# A minibinder against NADH dehydrogenase subunit E

The target is a Roseobacteraceae protein annotated as NADH dehydrogenase subunit E, possibly a single domain of it. Its binding site is mostly helical and mixes charged, polar and nonpolar side chains.

Target sequence: MIRGTLASLGLVAALAGCETTTAGGGTITPEMRQDYLAAVASVGCVLRDERQYGAVDFQAGLTREQTVAITSGYVARGKAQRVDDGNSIRITTGPCAA

Starting minibinder, 92 residues: SELRREFEEFLNVVRENPEGREDFREMMKRAIGALPEDQDAEEKQRIVEESEDDEEKLIELMLEVHNLLPIEKGRERFVELTREIKARHLAQ

Folding the sequences together gives this model.
């Protein structure tokens, strides 16, 4: 497993260079993205470590795989950016754009 | 107070067996982790771990955590989880 915050995200980010999985979680819907963005805003729009990811998983009702997939998608679309030497991700769309 | 009674009934069910207690700890860990950073998550987690025999303190903690969750969907998820976990252990 990836160690610490980056280990989990780094391994998934390295794998998710093109990996969007729906295994165990189903298709990503607009409602799920809306709930994701609300949850991300509630933790300050930066996903730094297991606390922020866990908070998003819980409050948006998402599996970790779904949270990572949505996050990677926003990074790929320029609506989120890797920060802190790639150890964290800042979301810049939805409530986080304001 | 309907929510207080619901949490009391939940705790009465899940504290009866080791699997229920583990499910309770896991649910609380996830919910406490979703609280705003200025909420003392370590202290709240300590209460979960150290107050197994103090049902009133656990009820009060559950009410506090529920009310501190920052978005409505998260608060709804918390209540849904208590119902799901309770149902799992009632069917023992």
């Amino acid at each position: 497993m990836i160690r610490g915050t980056l280990a989990s995200l780094g391994l998934v980010a390295a794998l998710a260079g093109c990996e969007t999985t729906t295994a165990g979680g189903g298709t990503i819907t607009p409602e799920m993205r809306q709930d994701y963005l609300a949850a991300v805003a509630s933790v300050g729009c930066v996903l730094r470590d297991e606390r922020q990811y866990g908070a998003v998983d819980f409050q948006a009702g998402l599996t970790r795989e779904q949270t990572v997939a949505i996050t990677s998608g926003y990074v790929a679309r320029g609506k989120a950016q890797r920060v802190d030497d790639g150890n964290s991700i800042r979301i810049t769309t939805g409530p986080c754009a304001a | 107070s309907e929510l207080r009674r619901e949490f009391e009934e939940f705790l009465n069910v899940v504290r009866e067996n080791p699997e229920g207690r583990e499910d309770f700890r896991e649910m609380m860990k996830r919910a406490i982790g979703a609280l705003p950073e200025d909420q003392d998550a370590e202290e709240k987690q300590r209460i979960v771990e150290e107050s197994e025999d103090d049902e009133e303190k656990l009820i009060e903690l559950m009410l506090e955590v529920h009310n501190l969750l920052p978005i409505e969907k998260g608060r709804e998820r918390f209540v849904e989880l208590t119902r799901e976990i309770k149902a799992r252990h009632l069917a023992q």

At the outset, binder residues R30, A31, L69, F78 and L81 surround target F58, while binder A34, P70 and I71 meet target Q59. Binder K73 forms a salt bridge with target D35.

All structures and binding effects here are computed rather than measured, and may be mistaken. Each design mutates the parent, the best binder so far.

## The outer helices and the surface facing target F58

The first design carries E55P and K57A, at helix 4 positions with no steady target contact. It is predicted to be about as tight a binder as the parent, which is kept. The new residues also stay clear of the target, probably explaining the indifference.

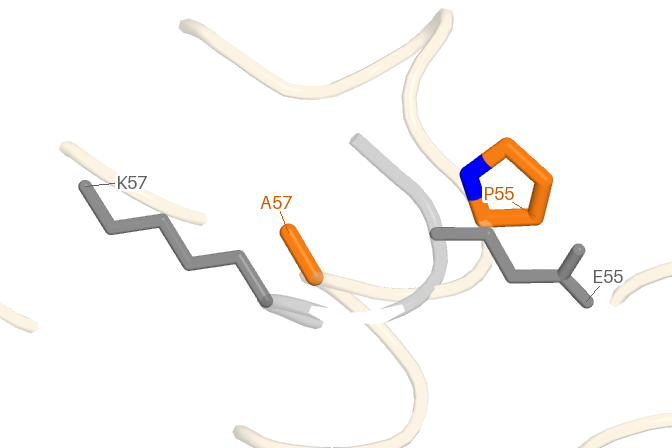
E55P and K57A, with old side chains gray and new ones orange; target residues, blue in close-ups, are too distant to appear. In every panel, a dashed line is a polar contact in that particular model; only those that persist from model to model count as bonds in the text.

E6N alters a helix 1 glutamate outside the interface. With it applied, binding is presumably maintained, and the parent stays. N6 finds no partner, and the backbone hydrogen bond between binder I71 and target Q59 disappears without evident cost.

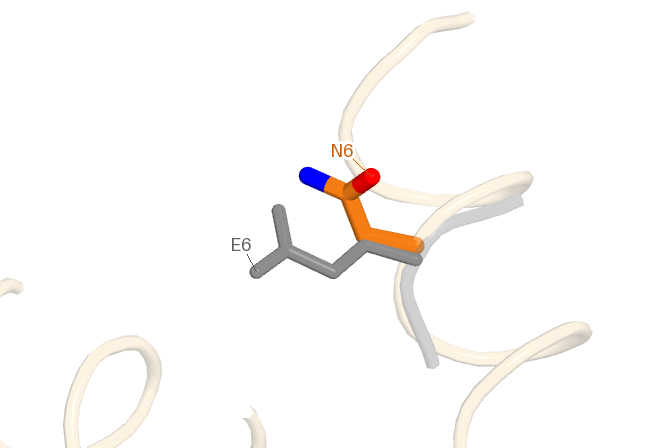
E6N, with no target residue near enough to draw.

R30E and A34G change helix 2, where R30 rests on target F58 and A34 on target A55 and Q59. Of parent and variant, the better predicted binder is the parent. E30 still meets the ring, and G34 trades its packing for a backbone hydrogen bond to target Q59, while binder I71 loses its own. The missing methyl group or the reversed charge could be responsible.

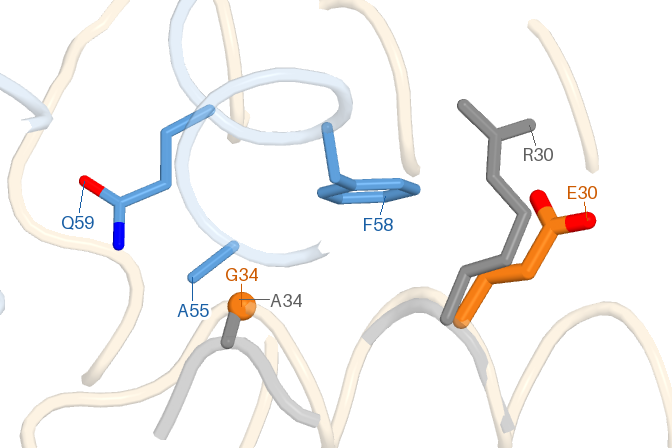
R30E and A34G beside target A55, F58 and Q59.

E9Q neutralizes a helix 1 residue that has no lasting target contact. It appears to have essentially no effect on modelled binding and is not retained. Q9 likewise lies outside the interface.

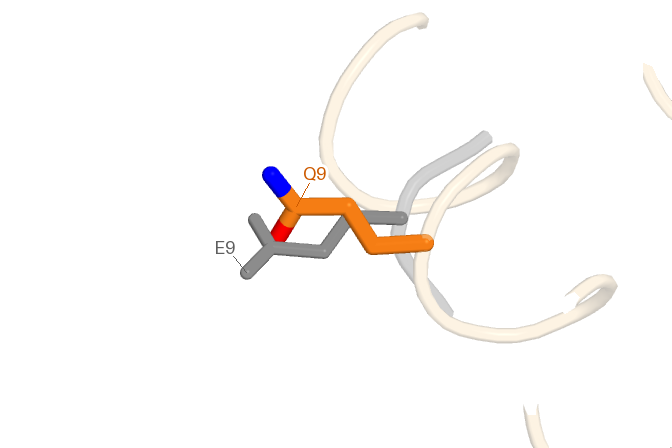
E9Q, with no target residue in range.

L35Q and L69Y replace two loop leucines: L35 hydrogen-bonds through its backbone to target R51, and L69 leans on target F58. The variant is predicted to bind far less strongly than the parent. No reliable bound arrangement emerges, so contacts cannot show which mutation is at fault.

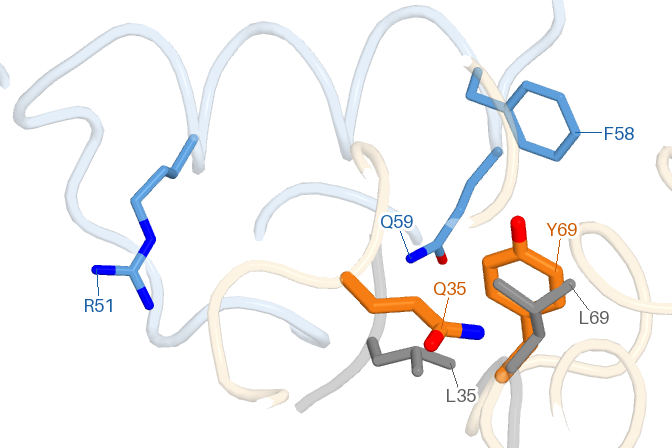
L35Q and L69Y with target R51, F58 and Q59.

A31Q and R77K change residues that touch target F58 from helix 2 and target G61 from helix 5, respectively. The result is a much looser predicted binder than the parent, with no dependable placement on the target. Glutamine may crowd the ring, although the loss of arginine could also matter.

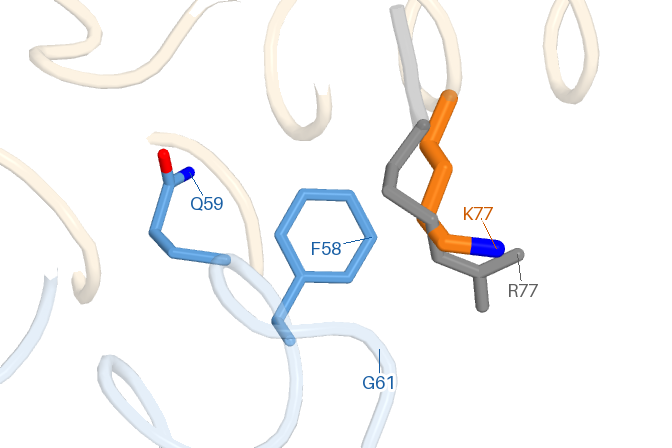
R77K with target F58, Q59 and G61.

## The loops and helix ends around target S42, R51 and Q59

Q39V lies in the loop after helix 2 and T82S in helix 5; neither original residue holds a target contact. With both applied, predicted binding is greatly enhanced, and this design becomes the parent.

The new residues make no steady contact either, yet the interface shifts. Binder P36 settles against target S42, binder E37 hydrogen-bonds to that serine backbone to backbone, and binder A34 gains a backbone bond to target Q59. Binder I71 loses its bond to that glutamine, and binder K73 releases target D35. An indirect change in loop shape is plausible, but neither mutation can be credited alone.

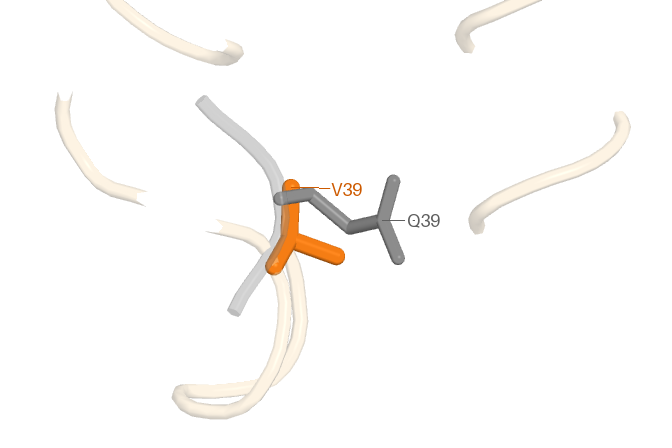
Q39V, with the old binder laid onto the new pose and no target residue close enough to draw.

G74A adds a methyl group in helix 5, where the glycine backbone hydrogen-bonds to the backbone of target Q59. The better predicted binder, by far, is the parent. A74 touches the glutamine without that bond, and binder P36 and E37 lose their packing on target S42 and V43. Glycine probably allows an approach too close for any larger residue.

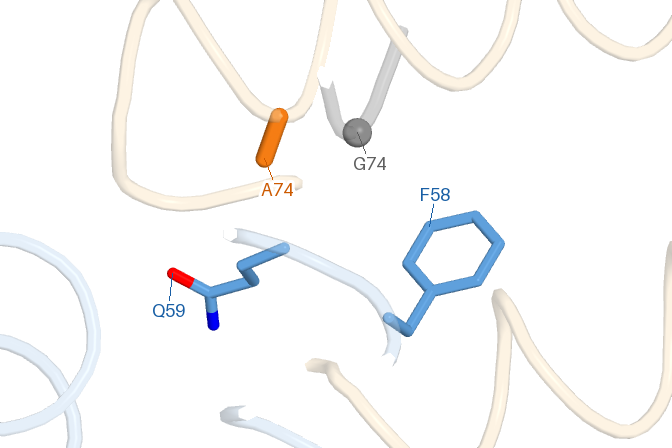
G74A beside target F58 and Q59.

E37V and I71V alter two loops. E37 bonds to the backbone of target S42 and touches target V43, while I71 lies across target D35, A38, A39 and Q59. The pair appears to leave predicted binding about unchanged, so the parent stays. V37 keeps both interactions, suggesting that its charge is dispensable. V71 loses the two alanines, and binder F78 leaves target F58, with no clear net penalty.

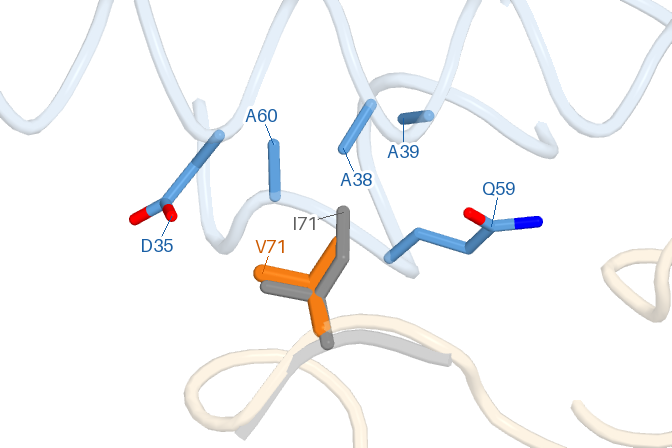
I71V with target D35, A38, A39, Q59 and A60, the old binder laid onto the new pose.

A41L enlarges a helix 3 residue with no steady target contact. The variant is predicted to bind more strongly than the parent and replaces it. L41 reaches target R51, the backbones of binder G33 and L35 gain hydrogen bonds to that arginine, and binder K73 recovers its salt bridge with target D35. Leucine may brace the flexible arginine where the backbone can engage it.

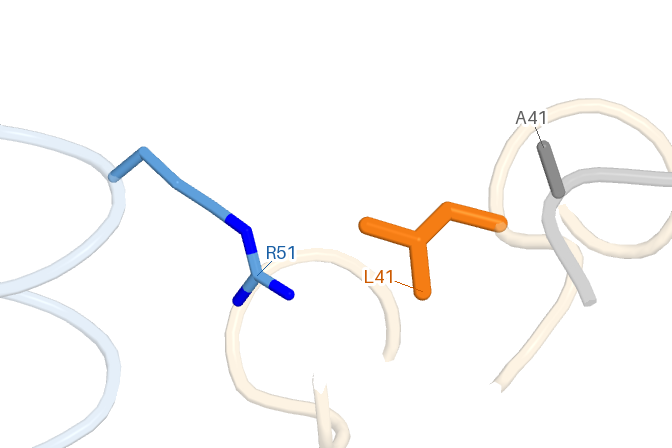
A41L beside target R51.

P70L and G74S change two partners of target Q59: the loop proline that rests on it and the glycine that bonds to its backbone. With both applied, expected binding is sharply reduced, and the parent stays. The complex cannot be modelled with confidence. Serine may obstruct the close approach, as alanine seemed to, though leucine could contribute.

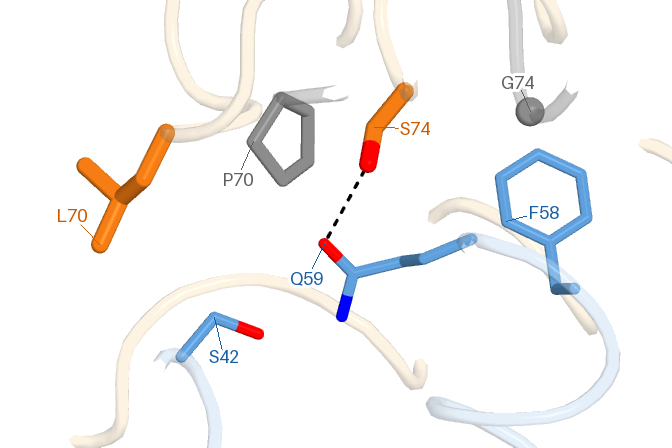
P70L and G74S with target S42, F58 and Q59.

L41M exchanges the leucine lying against target R51 for an unbranched side chain. Of the two, the parent is by far the better predicted binder. M41 still touches the arginine, which gains a salt bridge with binder E37. However, binder A34 loses its contact with target F58 and its bond to target Q59, and binder P36 leaves target S42. Leucine's shape, beyond its hydrophobicity, seems to keep this region aligned.

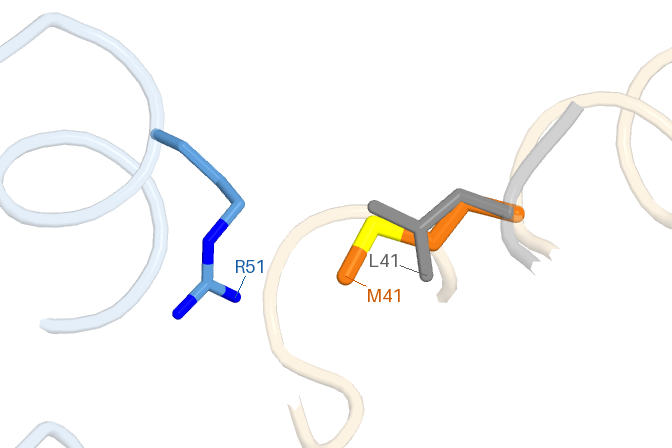
L41M beside target R51, the old binder laid onto the new pose.

P70V replaces the proline resting on target Q59. It appears to impair modelled binding and is dropped. V70 and binder I71 both form backbone hydrogen bonds to the glutamine, and binder L69 now touches it. These gains do not explain the decline, which may reflect the loss of proline's rigidity.

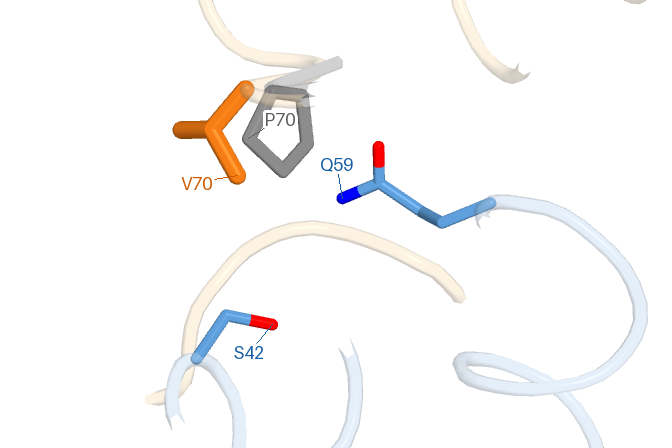
P70V with target S42 and Q59.

## From target F58 to the acidic edge

R30Y and A34P alter two helix 2 neighbors of target F58; A34 also touches target A55 and bonds to target Q59. The variant is expected to bind much less strongly than the parent, and no trustworthy pose is found. Proline may distort the helix, or tyrosine may fit poorly beside the ring.

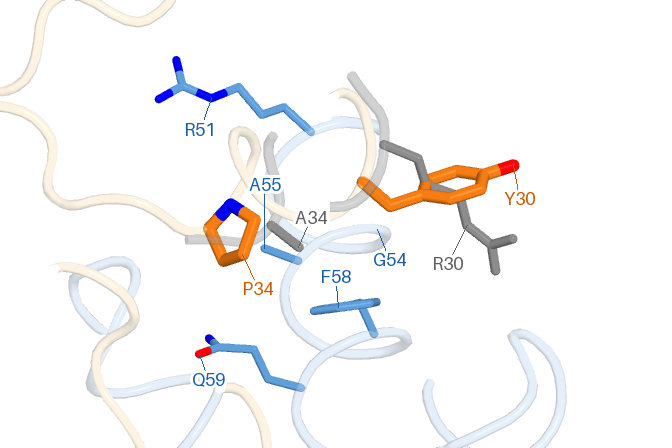
R30Y and A34P with target R51, G54, A55, F58 and Q59.

K73N and F78M change helix 5, where K73 forms salt bridges with target E31 and D35 and touches target A60, and F78 meets target F58. This design is a far looser predicted binder than the parent. N73 instead hydrogen-bonds to the backbone of target Q59, and M78 only grazes the ring. Lost charge pairing and weaker aromatic packing may both count.

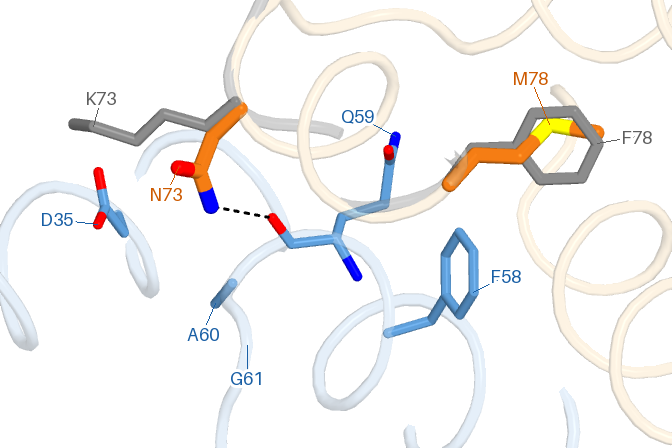
K73N and F78M with target D35, F58, Q59, A60 and G61, the old binder laid onto the new pose.

L41A and I71T shorten the leucine on target R51 and the isoleucine spanning target D35, A38, A39 and Q59. With both applied, predicted binding falls steeply. A41 no longer reaches the arginine, and T71 merely brushes target A38 and Q59. Undoing the earlier leucine gain probably explains part of the loss, with threonine adding to it.

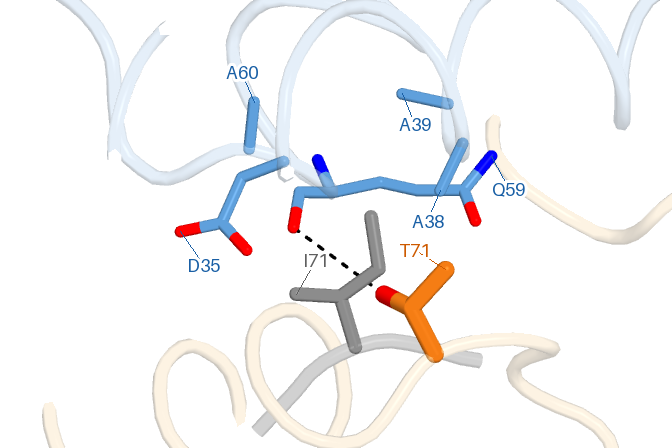
I71T with target D35, A38, A39, Q59 and A60.

I71Q and K73Q replace that same isoleucine and the lysine paired with target E31 and D35. The better predicted binder is the parent, by a wide margin. Both glutamines hydrogen-bond to target D35, Q71 to its backbone. Such bonds seem a poor exchange for nonpolar packing and salt bridges.

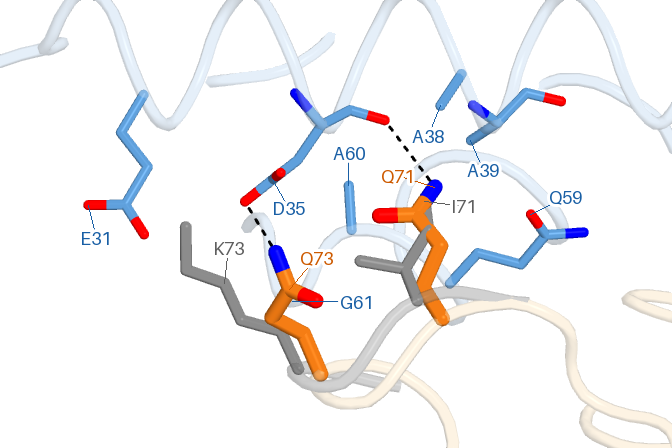
I71Q and K73Q with target residues including E31, D35, A38, A39 and Q59.

E26K and I71T combine a charge reversal at a noncontacting helix 2 position with a change to the isoleucine over target D35, A38, A39 and Q59. The pair appears to impair predicted binding severely. K26 has no steady partner, while T71 hydrogen-bonds to target Q59 but gives up the packing. Threonine is the likelier cause, although it is never tested alone.

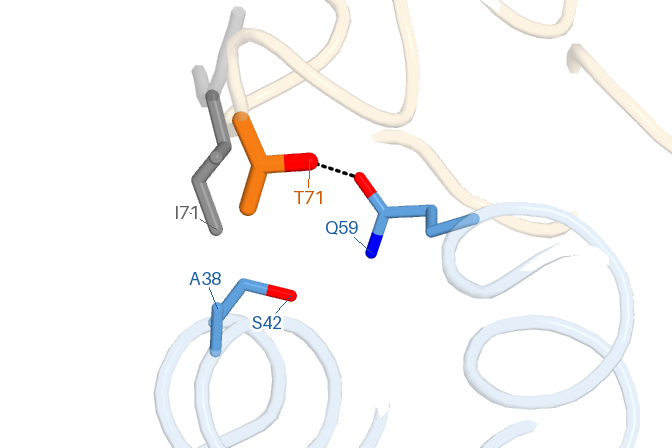
I71T with target A38, S42 and Q59, the old binder laid onto the new pose.

## The interface as a whole

The best design carries Q39V, A41L and T82S. It is predicted to bind far better than the starting design, with a confidently modelled interface.

Final sequence: SELRREFEEFLNVVRENPEGREDFREMMKRAIGALPEDVDLEEKQRIVEESEDDEEKLIELMLEVHNLLPIEKGRERFVELSREIKARHLAQ

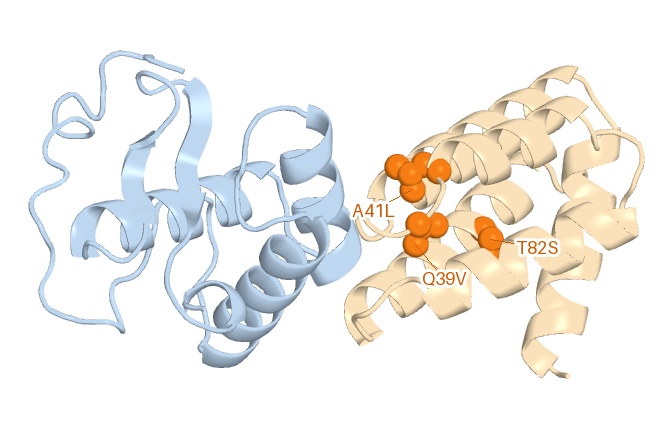
The final complex, with the target pale blue, the binder pale orange and side chains that differ from the start as orange spheres.

The predictions favor a binder that encloses target F58 with nonpolar surface, supplied by small A31 and A34, larger L69, F78 and L81, and the long side chains of R30 and R77. Near target Q59 they favor proline at binder position 70 and glycine at 74. Position 71 suits a branched nonpolar residue, with valine apparently tolerated, and position 73 a positive charge facing target E31 and D35. Leucine at binder position 41 supports target R51, while V39 and S82, favored as a pair, accompany closer contact between the binder's 36–37 loop and target S42.

The predictions disfavor enlarging binder G74 or placing methionine at 41. Paired mutations also argue against polar residues at 71, a neutral residue at 73 and reshaping the pocket around target F58. Added hydrogen bonds generally do not make up for lost fit.